# Mutating a minibinder against a Halobacteriales methyltransferase

The target is methylated-DNA--protein-cysteine methyltransferase from Halobacteriales.

Target sequence: MDAGIYALASTYLDRYVQLGVAGDRVIDVSFPKDPDEDARDDHPLFERLSAYFEGVEDDFADVAVGLTMPTNQRAVLEKVREVGYGEQVTVETLTRMTPGLDADEEADRQLARTALAENPVPLLVPDHCVRDAPSGAPPDVEQKLRSLEGL

Starting binder: MSEKNRRAYEAAQRFLDNYREVIDELLDDFPDELGDEVGEKLAALAEAMRDDPERADEIYREIKDLLDEAEDDSEAVRELAAIVKVAYFRARRR

Co-folded model of the target and the binder:
Amino acid sequence: MDAGIYALASTYLDRYVQLGVAGDRVIDVSFPKDPDEDARDDHPLFERLSAYFEGVEDDFADVAVGLTMPTNQRAVLEKVREVGYGEQVTVETLTRMTPGLDADEEADRQLARTALAENPVPLLVPDHCVRDAPSGAPPDVEQKLRSLEGL
Amino acid sequence: MSEKNRRAYEAAQRFLDNYREVIDELLDDFPDELGDEVGEKLAALAEAMRDDPERADEIYREIKDLLDEAEDDSEAVRELAAIVKVAYFRARRR
Repeated sequence: MDAGIYALASTYLDRYVQLGVAGDRVIDVSFPKDPDEDARDDHPLFERLSAYFEGVEDDFADVAVGLTMPTNQRAVLEKVREVGYGEQVTVETLTRMTPGLDADEEADRQLARTALAENPVPLLVPDHCVRDAPSGAPPDVEQKLRSLEGL
Repeated sequence: MSEKNRRAYEAAQRFLDNYREVIDELLDDFPDELGDEVGEKLAALAEAMRDDPERADEIYREIKDLLDEAEDDSEAVRELAAIVKVAYFRARRR
């Protein structure tokens, strides 16, 4: 897939879903009101995203994402991807799931919250499935994604 | 600069910092003069994102112009352009 910016209008979100692509993987997902001036509209994922916004279950677990970030934050986000469509976990449970972190340590729970807040690919890494936690997506988008999945 | 804008530029700077090694590897595939010039401008961009958003916008456009001229010939140039554009777009979110 050619490196670049791609965008899909979402009536459900009242925003665009904008993808940054490099190294044959999605490295960024954002939700602007107006797409980048150079955004293309032909990413293969867009057919699946359109269906997802219409209620078709999809967890995007097979989509190649790039998580170029500190190793411990990346480990948290990799575990977020294991949370299934329409399921949810607490930050404590997410911390417990993450190798190298201790859920009894407040610093490690805070590290998990930081990883969620700085998630570069919300939706594809479904931080909206982590209860009472930060998201890489705007709050209105996070809430709509939760509503879509029955959460 | 508003607090919302400052936070956006700080997040963009963190994104570029996370990509430093990837960026350096991509620049190694550039022609020497282009790689040196883009590398210098990227360092200046990171500083400007902290201190001078108007200067950051100006530097981003200079980088984009250089990369647009070269993107036909190199996948590394196209990949770096995407990474820089993501960083800049994050800085400009409102």

All structures and binding effects here are computed predictions, not measurements.

## Arg14Glu and Lys85Asn

In the starting binder, our baseline, Arg14 forms a salt bridge with target Glu118, while Lys85 bridges to target Asp36 and Asp38 and rests against Ile5. Mutating both is predicted to weaken binding. Asn85 keeps only the Ile5 contact, and Glu14 puts a negative charge beside Glu118. Both changes plausibly suit this acidic surface poorly.

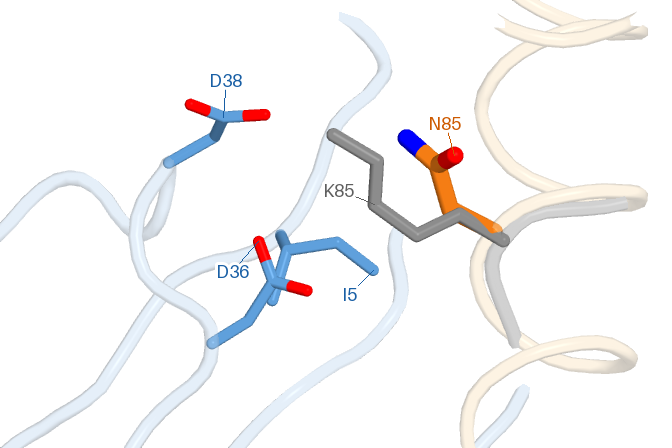
Lys85Asn near target Ile5, Asp36 and Asp38, with the old side chain gray, the new one orange and target residues blue. Throughout, dashed lines are the polar contacts of just the one model drawn; only those that persist from model to model count as bonds in the text.

## Asp57Ala and Glu79Asp

Asp57, on helix 3, has no steady target contact. Glu79, on helix 4, touches target Ala3 and hydrogen-bonds to the Gly23 backbone. The pair is predicted to be tolerated, without displacing the baseline. Asp79 now lies against target Ala22 and keeps the hydrogen bond, so a shorter acid apparently suffices.

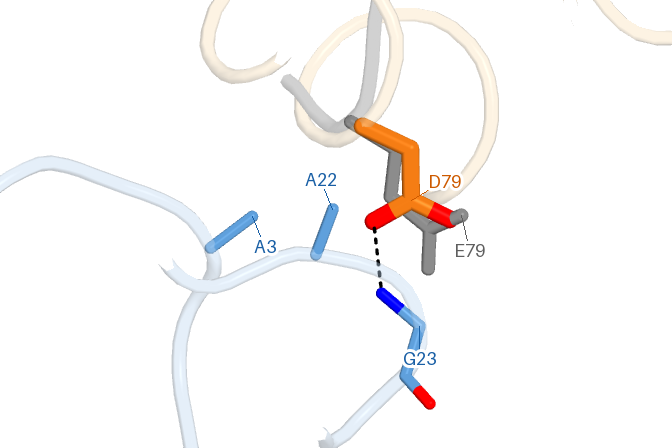
Glu79Asp with target Ala3, Ala22 and Gly23.

## Arg78Ser and Glu79Leu

Arg78 only grazes target Ala3, next to Glu79 and its bond to target Gly23. Predicted affinity falls sharply. Leu79 contacts target Ala22, but its side chain cannot hydrogen-bond. That is a likely cost, though Ser78 may contribute.

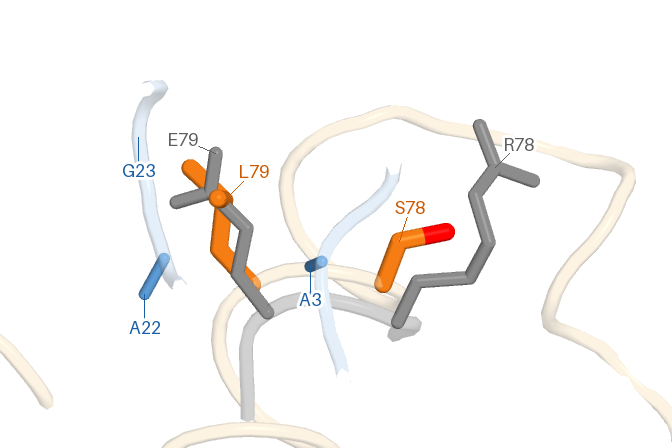
Glu79Leu and Arg78Ser beside target Ala3, Ala22 and Gly23.

## Ala82Val and Arg90Gln

Ala82 sits against target Ala3 and Gly4. Arg90 pairs with target Asp28 and both touches Pro120 and hydrogen-bonds to its backbone. Predicted affinity hardly moves, and the baseline stays. Val82 additionally reaches target Gly20, while Gln90 has just a hydrogen bond to Asp28. Extra packing may offset the lost charge.

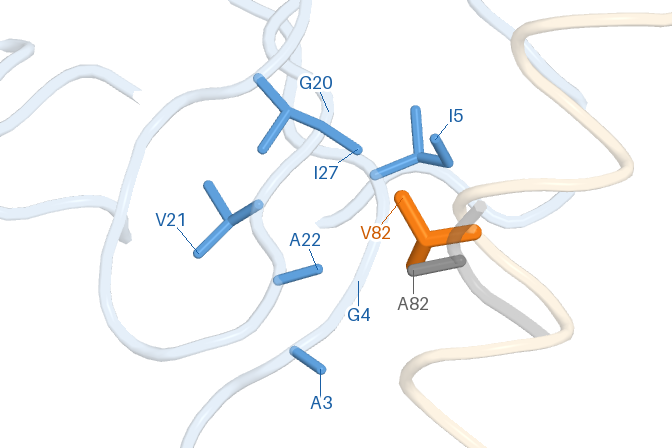
Ala82Val among target Ala3, Gly4, Gly20 and their neighbors.

## Phe15Leu and Tyr19Trp

On helix 1, Phe15 brushes target Ile27, while Tyr19 nestles against Ile27 and Thr68 and hydrogen-bonds to the latter. The modelled interface deteriorates badly. Trp19 keeps the packing partners without the bond, and Leu15 grazes target Asp28. The bulkier ring may fit poorly, but its effect is not isolated.

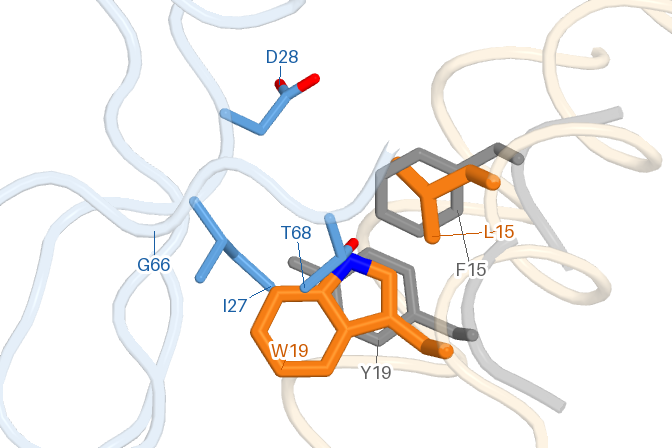
Tyr19Trp and Phe15Leu near target Ile27, Asp28 and Thr68.

## Phe15Met and Lys64Gln

Phe15 is marginal at target Ile27, whereas Lys64 on helix 3 forms a salt bridge with target Asp38. These mutations are predicted to be tolerated but are not kept. Met15 stays marginal, Gln64 loses contact, and Tyr19 loses its hydrogen bond. Neither that bond nor the Lys64 bridge seems essential.

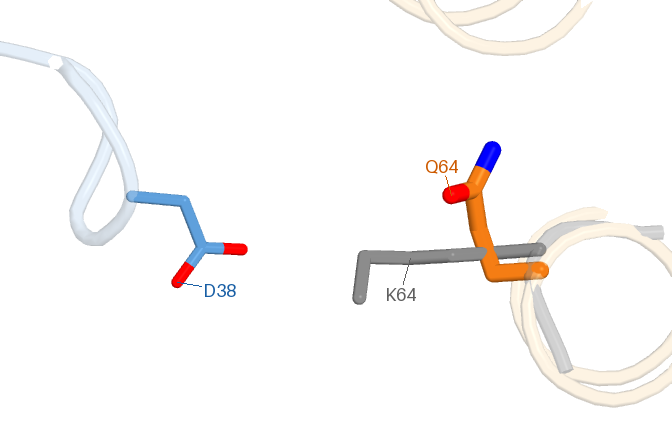
Lys64Gln with target Asp38.

## Lys85Arg and Arg90Tyr

Lys85 pairs with target Asp36 and Asp38, and Arg90 with target Asp28. This design is predicted to weaken binding. Arg85 bridges only to Asp38, while Tyr90 hydrogen-bonds to Asp28 and leaves target Pro120. Reduced charge pairing is a reasonable suspect.

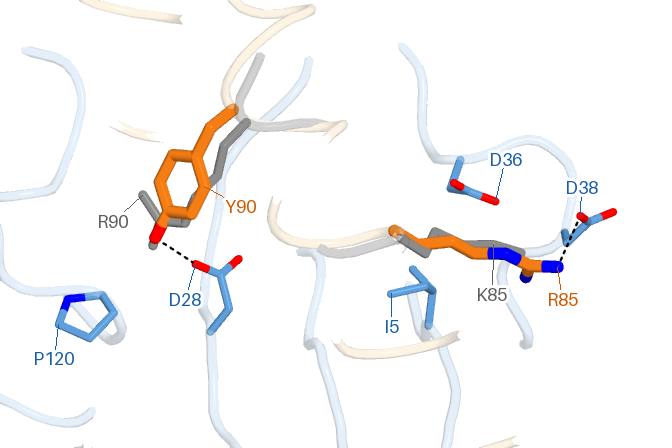
Lys85Arg and Arg90Tyr with target Ile5, Asp28, Asp36, Asp38 and Pro120.

## Glu75Asp and Lys85Arg

Glu75 scarcely meets target Ala3, and Lys85 holds its aspartate partners. Predicted affinity is essentially unchanged, so the baseline stands. Asp75 makes no steady contact, and Arg85 bridges to both target Asp36 and Asp38. Arginine can apparently serve here, which points toward Tyr90 as the previous design's problem.

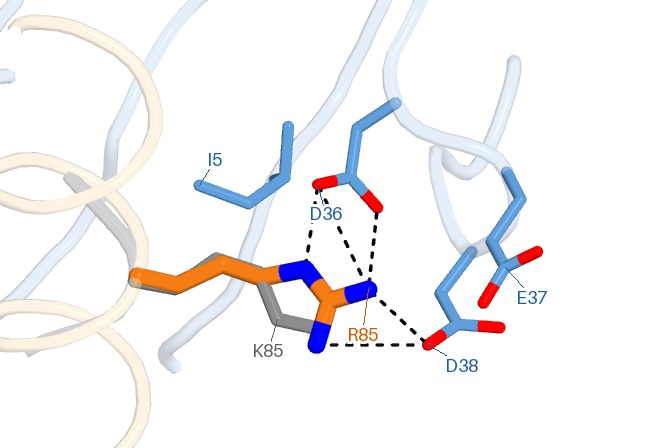
Lys85Arg with target Ile5, Asp36, Glu37 and Asp38.

## Glu10Arg and Val86Leu

Glu10 has no steady target contact, and Val86 on helix 4 touches only target Asp28. Predicted affinity rises, making this the new baseline. Leu86 extends across target strand residues Ile5, Gly20, Ile27 and Asp28, although the Lys64 bridge disappears. Glycine leaves room between the isoleucines that a longer hydrophobic side chain probably fills. Arg10 makes no steady contact, but its charge could also help.

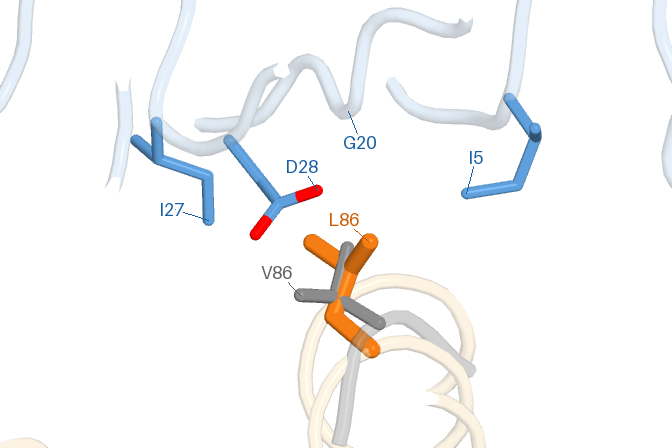
Val86Leu against target Ile5, Gly20, Ile27 and Asp28.

## Tyr19Phe and Arg90Ala

In this baseline, Tyr19 lies against target Ile27 and Thr68, and Arg90 bridges to target Asp28. The mutations are predicted to be severely damaging. The binder no longer settles into a reliable pose, so no new contacts can be read. Losing the hydroxyl, the salt bridge or both could be responsible.

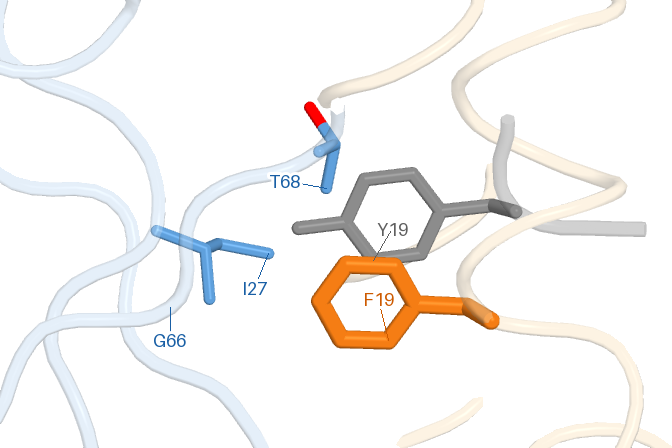
Tyr19Phe near target Ile27, Gly66 and Thr68.

## Asn18Glu and Glu79Gln

Asn18 rests on target loop residues Thr68 and Met69, while Glu79 touches target Ala3 and bonds to Gly23. The modelled interface deteriorates. The binder shifts, with Glu18 hydrogen-bonding to Thr68 and Gln79 to the Ala3 backbone. The Gly23 bond and Arg14's bridge to target Glu118 both vanish, which may outweigh the new bonds.

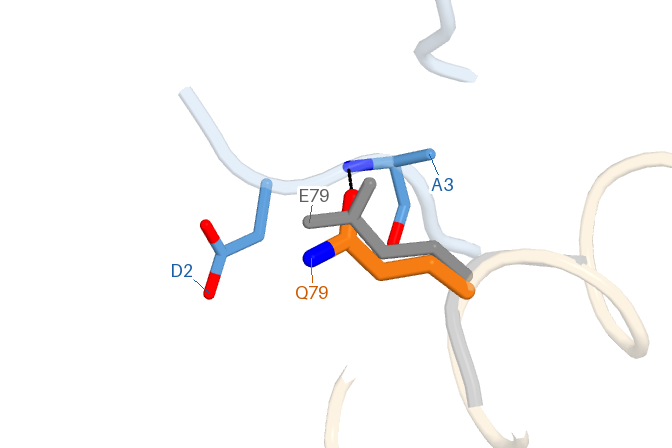
Glu79Gln with target Asp2 and Ala3, the old binder overlaid on the new pose.

## Asn18Phe and Tyr19His

Asn18 contacts target Thr68 and Met69, and Tyr19 covers target Ile27 and Thr68. Predicted affinity drops steeply. Phe18 adds contact with target Pro70 and a backbone hydrogen bond to Thr68, but His19 hardly reaches either of tyrosine's partners. Extra loop contact apparently cannot replace that packing.

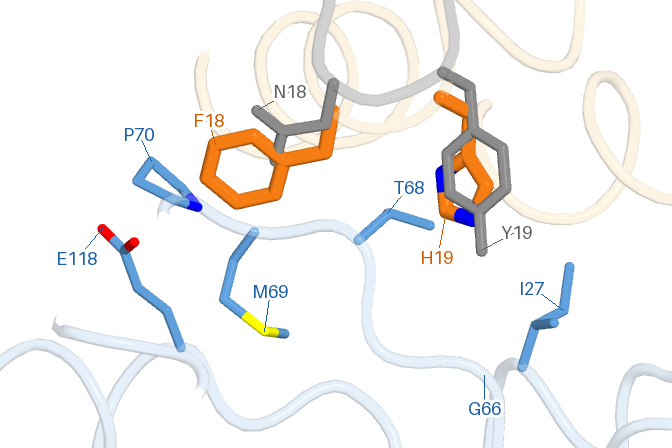
Asn18Phe and Tyr19His near target Ile27, Thr68, Met69 and Pro70.

## Leu86Gln and Phe89Tyr

Leu86 covers the target patch around Gly20, and Phe89 leans on target Ile5 and Asp36. This pair is predicted to weaken binding greatly. Both new residues lose Ile5, although Tyr89 hydrogen-bonds to Asp36, and Tyr19 comes off target Ile27. A polar amide probably suits the greasy patch poorly.

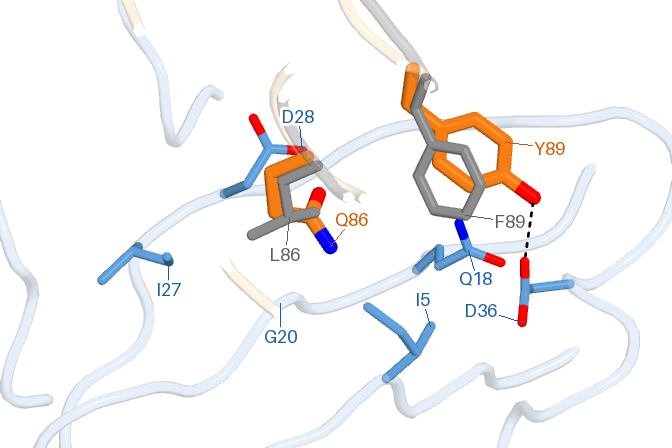
Leu86Gln and Phe89Tyr with target Ile5, Gly20, Ile27 and Asp36.

## Ala82Val and Phe89Leu

Ala82 now only skims target Gly4 and Val21, while Phe89 contacts target Ile5 and Asp36. The combination is predicted to be advantageous and becomes the baseline. Val82 fits against target Ala3 and Gly4, Leu89 just brushes Gln18 and Asp36, and Glu79 moves from Ala3 to Ala22. Valine may fill space better, but it gave no net gain alongside Arg90Gln, so neither mutation earns sole credit.

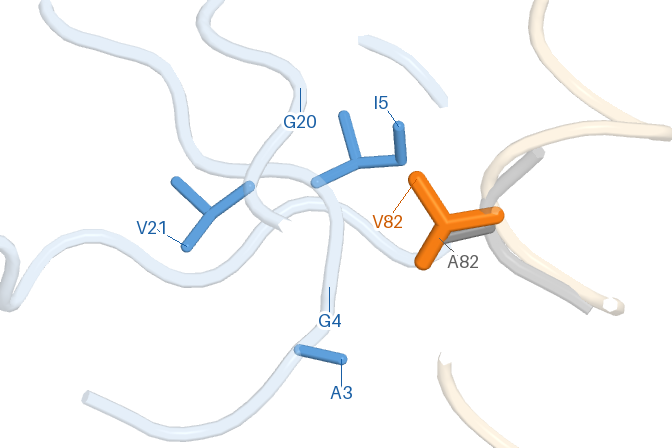
Ala82Val near target Ala3, Gly4, Ile5, Gly20 and Val21.

## Val22Glu and Glu79Asp

Binder Val22 grazes target Thr68, and Glu79 contacts target Ala22 and the Gly23 backbone. The modelled interface is about as good as before, and the baseline remains. Asp79 keeps both contacts and Glu22 gains a salt bridge to target Arg25. Tyr19's lost contact with target Ile27 may cancel any benefit.

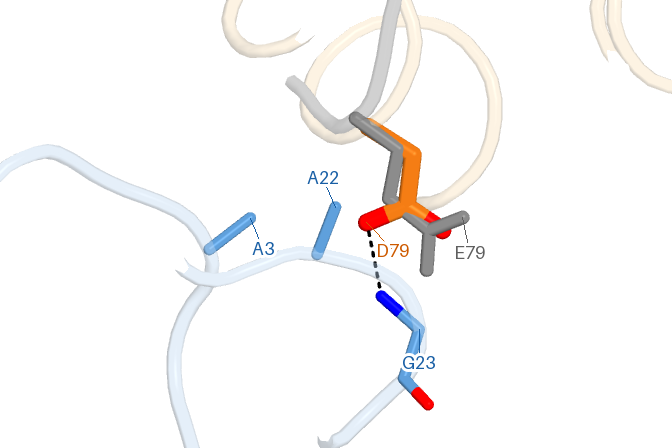
Glu79Asp beside target Ala3, Ala22 and Gly23.

## Gly35Ala and Glu79Asp

Gly35, on helix 2, has no steady target contact, while Glu79 meets target Ala22 and Gly23. The change is predicted to be neutral and is not carried forward. Ala35 also makes no steady contact, and Asp79 again preserves the Gly23 bond, suggesting either acid will do.

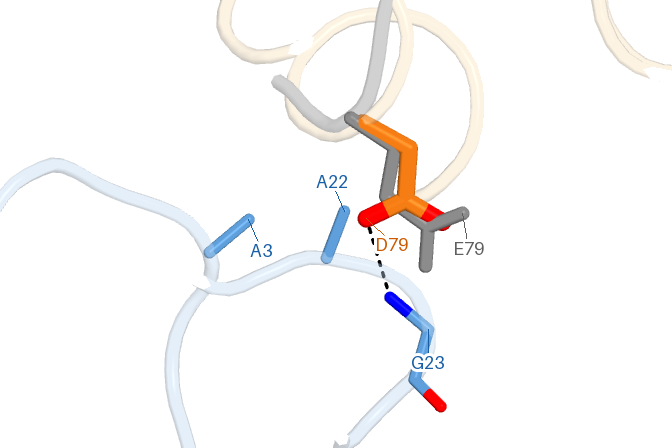
Glu79Asp at target Ala3, Ala22 and Gly23.

## What the target wants

The best design carries Glu10Arg, Ala82Val, Val86Leu and Phe89Leu. Its interface is confidently modelled, and it is predicted to bind better than the starting binder.

Final sequence: MSEKNRRAYRAAQRFLDNYREVIDELLDDFPDELGDEVGEKLAALAEAMRDDPERADEIYREIKDLLDEAEDDSEAVRELAVIVKLAYLRARRR

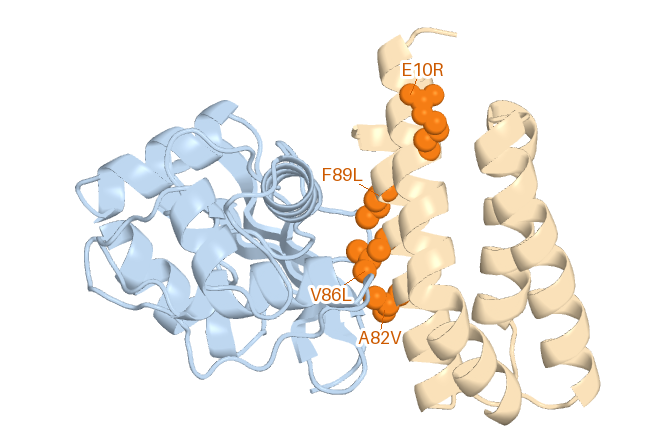
The final complex, with the target pale blue, the binder pale orange and mutated side chains as orange spheres.

Binder helices 1 and 4 carry the interface. Since mutations come in pairs, individual preferences are inferences. The predictions favor hydrophobic packing at the center: Leu86 over target Ile5, Gly20 and Ile27, Val82 against target Ala3 and Gly4, and Tyr19 on target Ile27 and Thr68, with Asn18 beside target Met69. Position 89 does not appear to need an aromatic ring.

Around that center they favor positive charges facing the target's acids: Arg14 for Glu118, lysine or arginine at 85 for Asp36 and Asp38, and Arg90 for Asp28, though glutamine at 90 is tolerated alongside Val82. Position 79 does best with glutamate or aspartate bonded to the target's Gly23 backbone.

The predictions argue against replacing Tyr19, even with another aromatic, against a polar residue at 86, against leucine or glutamine at 79, and against giving up the positive charges at 14 and 85.